# Editing a minibinder against a monosaccharide-transporting ATPase

The target is a monosaccharide-transporting ATPase: MTSEHTLAVRDLTVHYGAVPAVTGVSMEVKGGSIVSLIGANGAGKSTLIKAITGLVKVRSGEVTLGGKPLTNRAPNVILDHGIALVPEGRRLFGGMTVRENLEMGAYRIRDAARQAELLDTCLRYFPDLKAKLASDASSLSGGQQQMVAVARALMSAPSVLLLDEPTIGLAPAFVNVISAVVRDVNRQGVTVLLVEQNAEVALRVSHHAYVLESGRVVKHGPSDVFLHDPDIKKAYLGL

The starting minibinder is: MLTKKELKDLIESIEVEDFGDILLLVAALVVFYRQFGDEESKKIIEKISKKYKDNEDFQYLLKKFMR

Modelled complex:
Amino acid sequence: MTSEHTLAVRDLTVHYGAVPAVTGVSMEVKGGSIVSLIGANGAGKSTLIKAITGLVKVRSGEVTLGGKPLTNRAPNVILDHGIALVPEGRRLFGGMTVRENLEMGAYRIRDAARQAELLDTCLRYFPDLKAKLASDASSLSGGQQQMVAVARALMSAPSVLLLDEPTIGLAPAFVNVISAVVRDVNRQGVTVLLVEQNAEVALRVSHHAYVLESGRVVKHGPSDVFLHDPDIKKAYLGL
Amino acid sequence: MLTKKELKDLIESIEVEDFGDILLLVAALVVFYRQFGDEESKKIIEKISKKYKDNEDFQYLLKKFMR
């Protein structure tokens, strides 16, 4: 049923020059699920996101969505398959309003009525943004800017949402809001890949998790199992 | 907030390769127009618009956000 939105990575290898960043990585984001990728800085998490979205060249292996090949396709072609990326660092355009940043997310949706519907949906997810629509995006707090970044990705009406460390550096209240929205978006049928350095956040939000170390998948399994796994607790949950 | 020189340098440094470049360039041009709006800024906007005259996404977004 949701297999057409299953994102799969098979034996993926990416190098930066002579330096391997990820090697032989296999993982699956089953359609309709939330899958997390956890690991320390430098483990290869960002490289994997970039390879999936065509921002770095795959040396070997495959990326597919619903069996359709995406490997080394241009970023705009990949995103046209219904993939949206919430990048690390928010990437909002200061000097433009919150509304304008959101509307840029709907660039491929030329129907004004559909854009208005998507905007209404985003404001239901993030009601605090409603009062800020006319404000310069750079005037918002970091947590509110992250809410705009997530909402902007949702304005593309994605089938697959990729989030690259969306809660890094945020106060717990904002972490909770973004985590709740990710779960709600998934309940509406969106397939989610959540990359997080904070393993507890990732495991509490997701259904299945992959642990990346030194560019390789070292473990994967149900997120609730991992939350209670002594080795995971010791290595990644600070217990 | 970028200065006029910094924003001009950013605009002139962007070579559109993917859609992220289109968004960045359109945003930079809109901000440049709103902040300065002088003859120099109008010439730069016109030059860049002509450079990407066949890029439909760029032209759509520029028109949408410049008005």

Every structure and binding outcome here is predicted from a model of the interface, not measured.

## Around target M104 and R110

What do the binder edits L23M, E56D and D57N do together? L23 rests against target F93 and M104, E56 grazes target R110, and D57 forms a salt bridge with that arginine.

Prediction: Binding strengthens, and this candidate becomes the parent, the base for further edits. M23 reaches target M104 and R152, N57 meets Y107 and hydrogen-bonds to R110, and binder L61 picks up M104. Flexible methionine may fit better, but no edit is isolated.

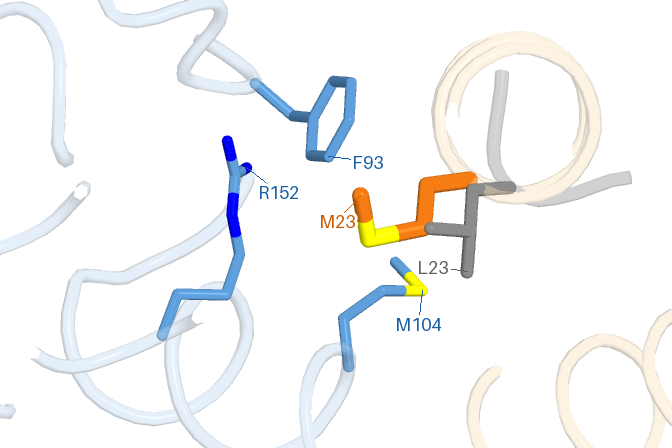
L23M, with the old side chain in gray, the new in orange, and target F93, M104 and R152 in blue. Dashes in these pictures mark polar contacts in a single prediction; the text goes by what most predictions agree on, which may be fewer bonds.

How about I22H, N57I and Y60E? I22 has no steady contact, N57 engages target Y107 and R110, and Y60 lies against R110 while hydrogen-bonding to target Q115.

Prediction: A large loss, with no reliable pose. Removing two hydrogen-bonding side chains may contribute.

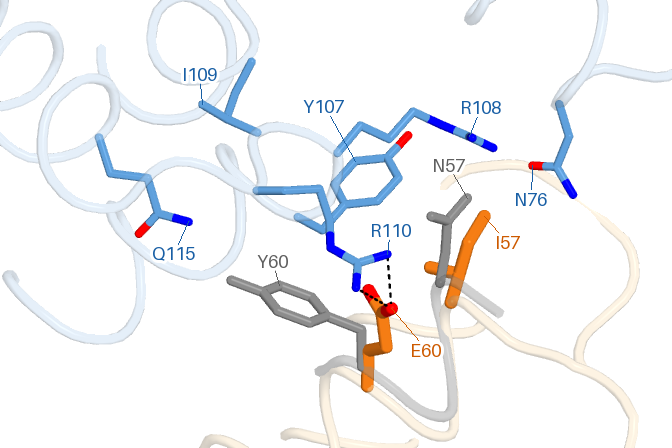
N57I and Y60E near target Y107, R110 and Q115.

What happens with M23W and Y60I? M23 touches target M104 and R152, and Y60 touches target R110 and Q115.

Prediction: Binding weakens greatly, and the binder's placement becomes uncertain. Tryptophan may be too bulky, and isoleucine cannot supply tyrosine's hydrogen bond.

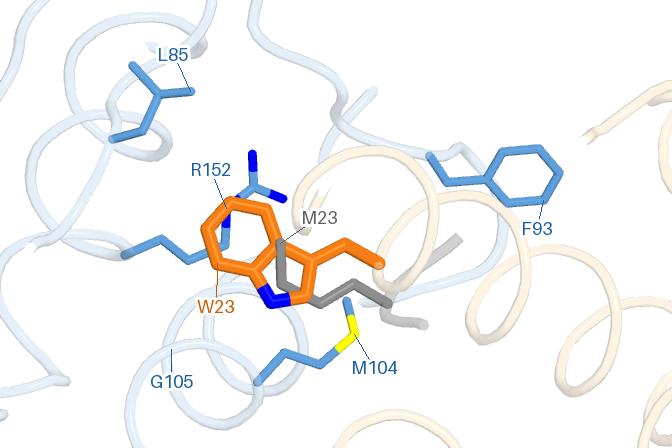
M23W near target F93, M104 and R152.

What if M23D and N57K introduce charges? M23 sits against target M104 and R152, and N57 against target Y107 and R110.

Prediction: The calculation disfavors the pair. D23 contacts target F93 and M104, probably poor company for a charge, while K57 keeps Y107 but loses the R110 hydrogen bond. Binder F19 and K64 also lose contacts.

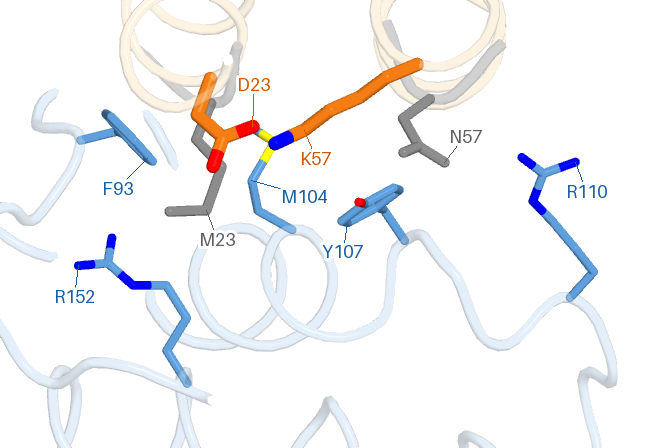
M23D and N57K with target F93, M104, Y107 and R110.

How do L24E, R34M and F65Y fare? L24 touches target F93, R34 pairs with target E100, and F65 nestles among target M96, E100, E103 and M104.

Prediction: Binding is much weaker, and no dependable pose emerges. Methionine cannot keep the salt bridge, though any of these edits could be responsible.

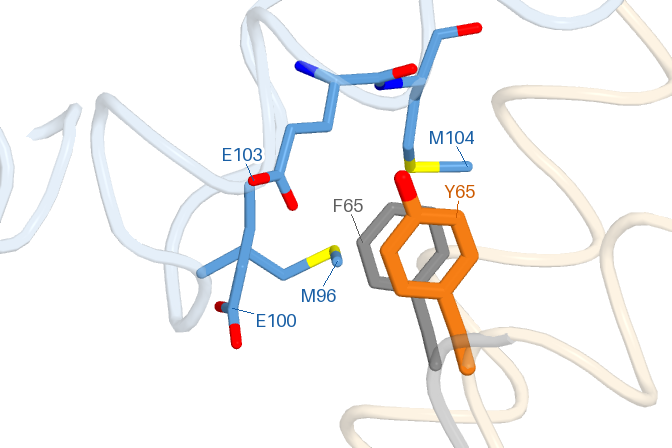
F65Y beside target M96, E100, E103 and M104.

What about M23R and N57W? They replace the methionine on target M104 and R152 and the asparagine on target Y107 and R110.

Prediction: The candidate binds more weakly. R23 keeps M104 but sits near the like charge of target R152, suggesting repulsion. W57 spreads over target Y107, R108 and R110 without the hydrogen bond.

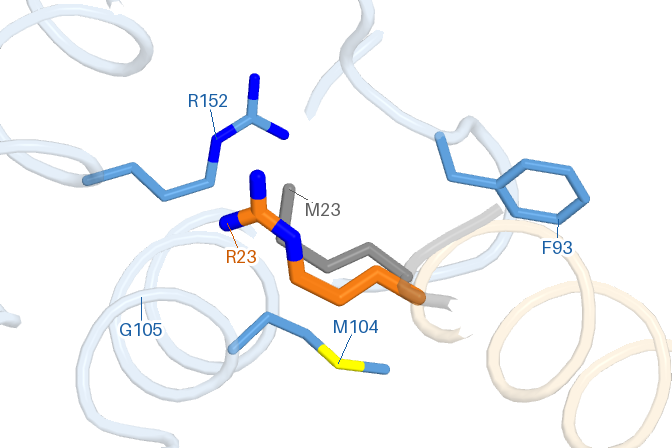
M23R near target F93, M104 and R152.

## The binder's loop and contact helices

Does V16I matter? V16 lies in a binder loop without steady target contact.

Prediction: Binding is essentially unchanged, and the parent stays. I16 finds no lasting partner either, which likely explains why.

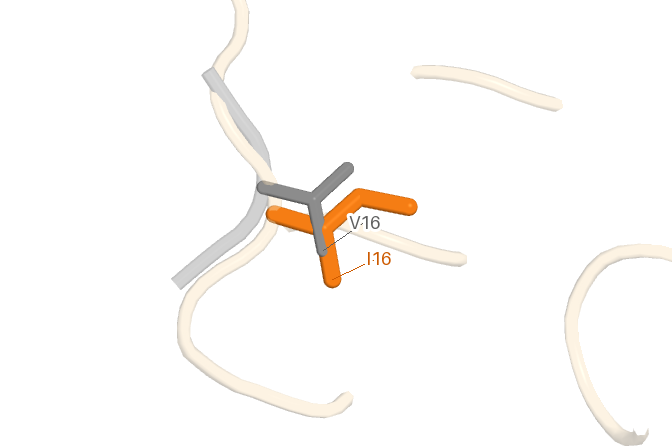
V16I, with no target residue close enough to draw.

What does F65N do alone? F65, on binder helix 4, contacts target M96, E100, E103 and M104.

Prediction: Binding weakens. N65 retains only M96, suggesting that a small polar side chain cannot cover the surface the aromatic ring does.

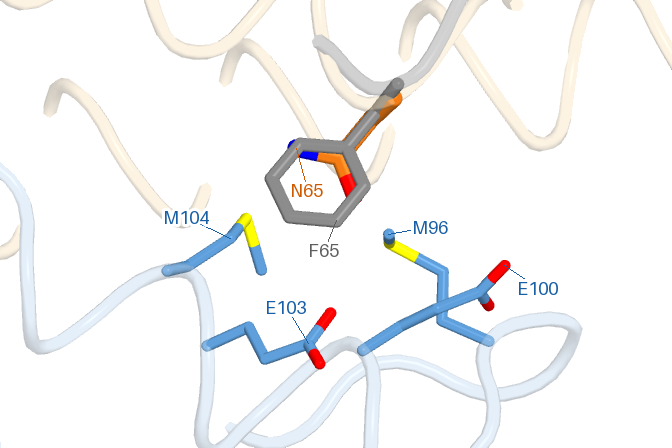
F65N with target M96, E100, E103 and M104.

How do D18S, V31A and N57D combine? D18 touches target L55 and P75, V31 touches target G95, and N57 engages target Y107 and R110.

Prediction: The combination is computed to be unfavorable. S18 keeps only P75, and A31 loses G95. D57 holds Y107 and forms a salt bridge with R110, which apparently does not offset the lost packing.

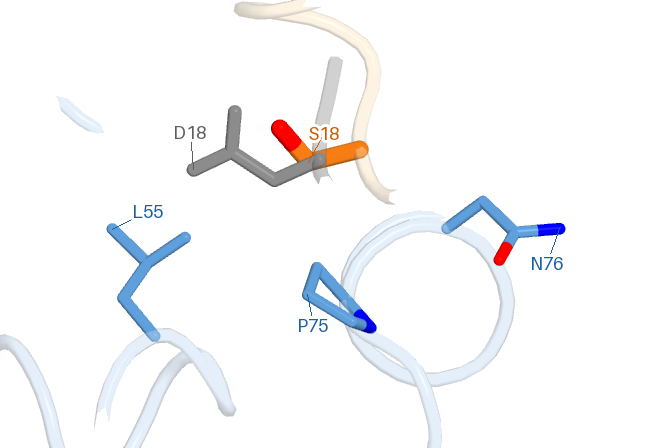
D18S beside target L55, P75 and N76.

What follows from F19W, M23K and R34T, all on helix 2? F19 leans on target Y107, M23 on target M104 and R152, and R34 pairs with target E100.

Prediction: A large loss, without a trustworthy pose. Lysine near R152 and removal of the salt bridge are both plausible causes.

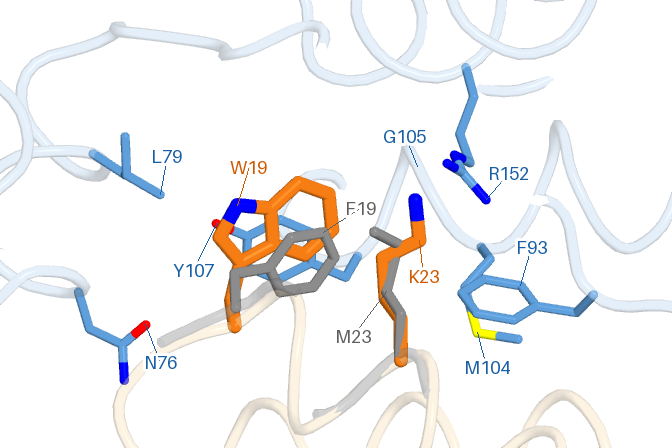
M23K and F19W laid onto the parent's pose, near target L79, M104, Y107 and R152.

And A27D, V31Y and F65W? A27 touches target F93, V31 touches target G95, and F65 covers the patch around target M96 and M104.

Prediction: The calculation strongly disfavors this candidate and cannot place it reliably. A charge against F93 and two larger side chains may disrupt a close fit.

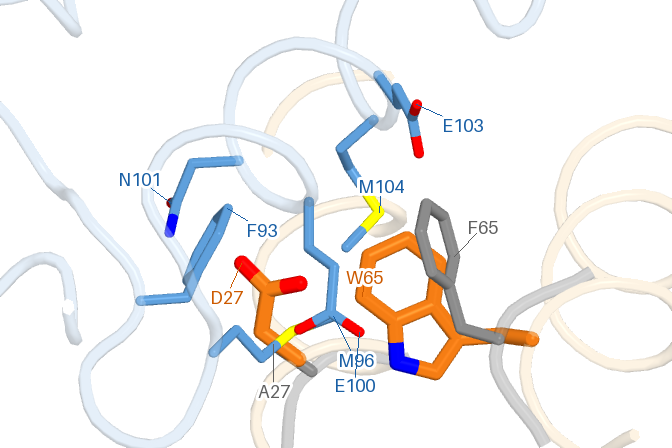
F65W and A27D laid onto the parent's pose, near target F93, M96 and M104.

## Near target L79 and F93

What does F19P change? F19 lies at the start of helix 2, against target Y107.

Prediction: Binding tightens, and this candidate becomes the parent. P19 keeps Y107 and adds target L79. Hydrogen bonds involving backbone appear between binder E17 and target N76, and between binder D56 and target R110. Proline often suits a helix's start and may steady the neighboring loop.

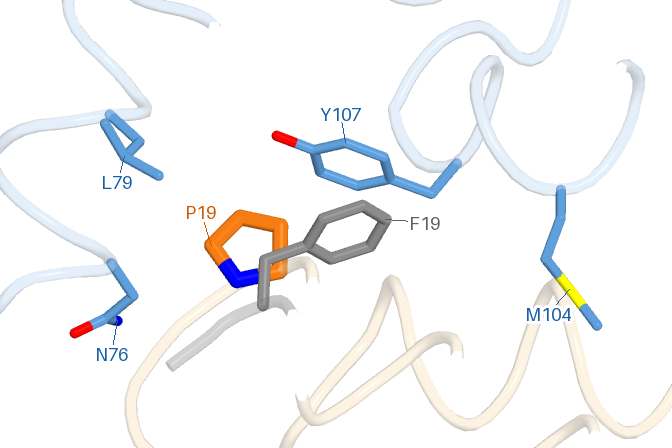
F19P with target N76, L79, M104 and Y107.

What about D18S with L24E? D18 now only brushes target L55, P75, N76 and L79, while L24 rests on target F93.

Prediction: The pair is favored, and both edits join the parent. S18 skims L55 and P75, while E24 trades F93 for a salt bridge with target R91, plausibly the source of the gain. Both edits appeared in disfavored candidates, so a group's outcome need not describe each member.

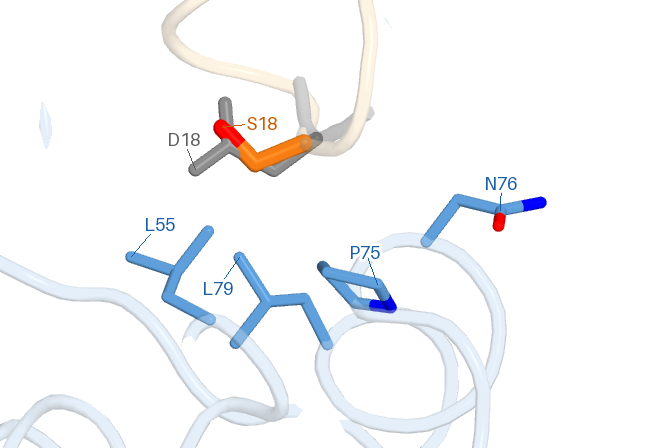
D18S near target L55, P75, N76 and L79.

## From target F93 to Q115

How do E17G, A27I and V31I fare? E17 grazes target L55, P75 and N76, while A27 and V31 touch target F93 and G95, respectively.

Prediction: A large loss. Both isoleucines add target M96, and I31 also reaches F93 and G94, but binder E24 loses its salt bridge. Extra bulk may shift the helix, and glycine may loosen the loop.

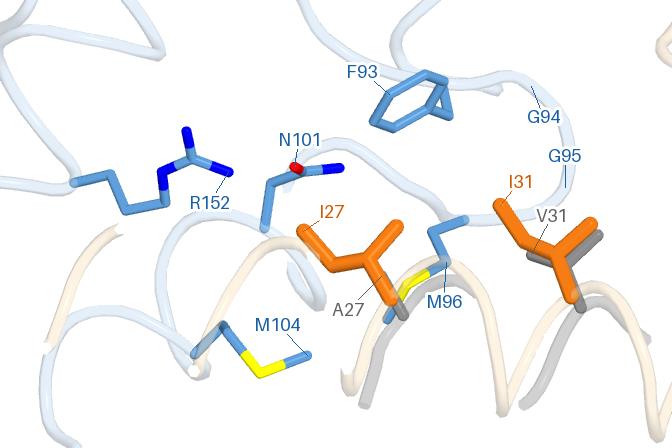
V31I and A27I against target F93, G94, G95 and M96.

What happens with A27M, D56E and Y60H? A27 meets target F93, D56 brushes target R110, and Y60 engages target R110 and Q115.

Prediction: Binding weakens. M27 adds target M96 and M104, and E56 still only grazes R110. H60 keeps R110 but drops the Q115 hydrogen bond. That loss, or crowding at position 27, may outweigh the added packing.

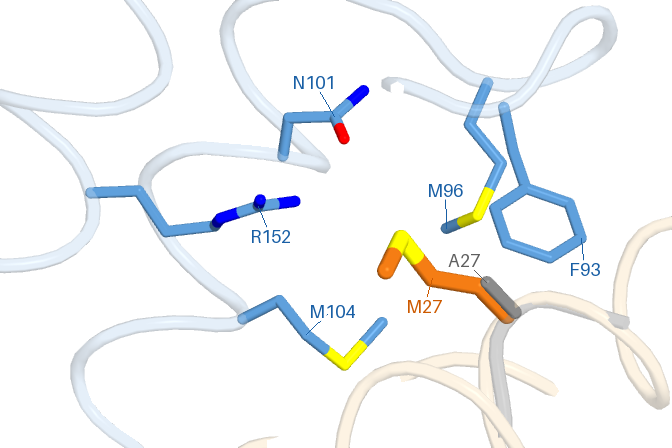
A27M near target F93, M96 and M104.

What do R34T and N57W do? R34 pairs with target E100, while N57 touches target Y107 and hydrogen-bonds to R110.

Prediction: The candidate binds far more weakly. T34 has no steady partner, and W57 lies across target N76, D80, Y107 and R108. The broader contact probably cannot replace the two polar links.

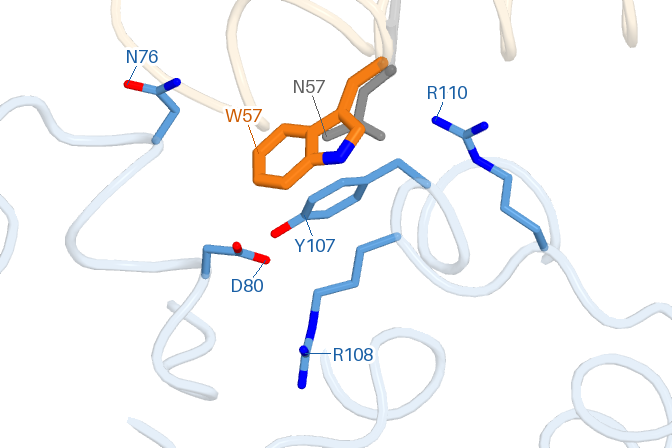
N57W with target N76, D80, Y107, R108 and R110.

How about A27F with R34G? A27 sits on target F93, and R34 bridges to target E100.

Prediction: The pair is strongly unfavorable, leaving the pose unresolved. Phenylalanine may not fit, while glycine removes the salt bridge and may destabilize the helix.

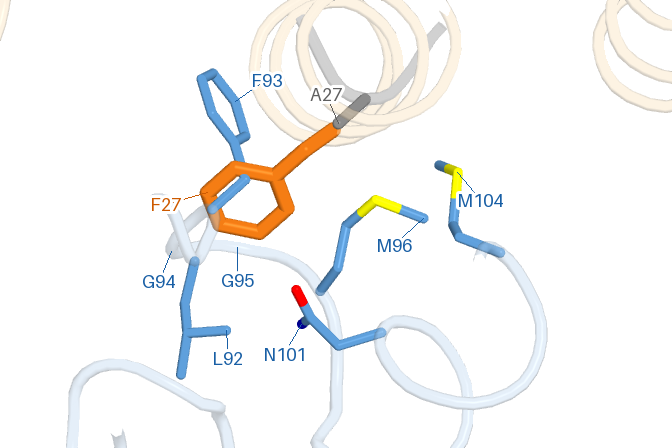
A27F laid onto the parent's pose, near target F93, M96 and M104.

What comes of A28Y, L61Q and K64Y? A28 has no steady contact, L61 rests on target M104 and Y107, and K64 hydrogen-bonds to target Q115.

Prediction: A large loss. Y28 grazes target F93, Q61 keeps only Y107, and Y64 switches to target E103. Binder D56 gains a salt bridge with R110, but E24 loses target R91 and Y60 loses Q115. Reduced hydrophobic packing and broken polar links probably both contribute.

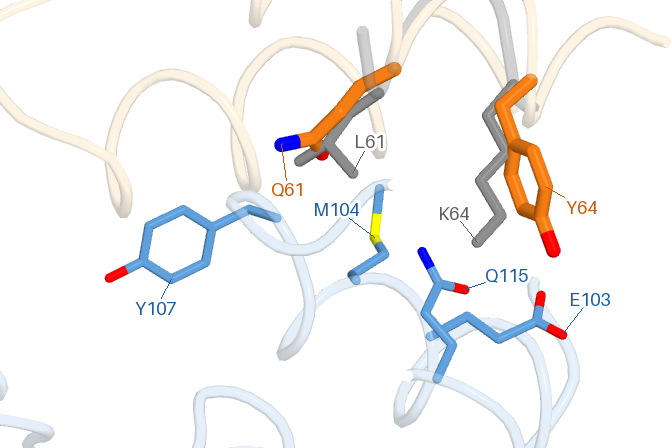
L61Q and K64Y with target E103, M104, Y107 and Q115.

## What this target wants

The best design carries D18S, F19P, L23M, L24E, E56D and D57N. Its interface is modeled with confidence, and it is predicted to bind far more tightly than the start.

Its sequence is: MLTKKELKDLIESIEVESPGDIMELVAALVVFYRQFGDEESKKIIEKISKKYKDNDNFQYLLKKFMR

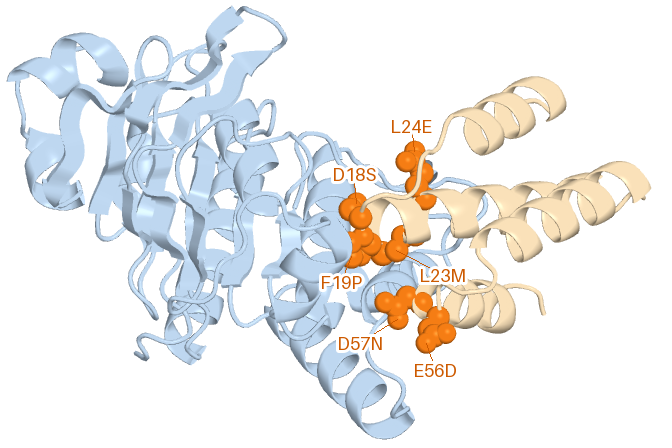
The final complex, with the target pale blue, the binder pale orange and side chains that differ from the start as orange spheres.

The predictions favor a closely fitted hydrophobic center. Binder M23, V26, A27, V30, V31, L61 and F65 cover the target surface around F93, G95, M96 and M104. Single edits give the clearest evidence: proline is favored over phenylalanine at 19, beside target L79 and Y107, and phenylalanine over asparagine at 65.

Around that center, they favor matched polar partners. Binder D21 and E24 pair with target R91, and binder R34 with target E100. Binder N57 hydrogen-bonds to target R110, and binder Y60 and K64 to target Q115.

The calculations argue against charge or great bulk at 23, anything tried that is larger than alanine at 27, and replacing R34 or Y60, although these lessons come from combined edits. Added contact brings no predicted gain in candidates that also break the existing polar links.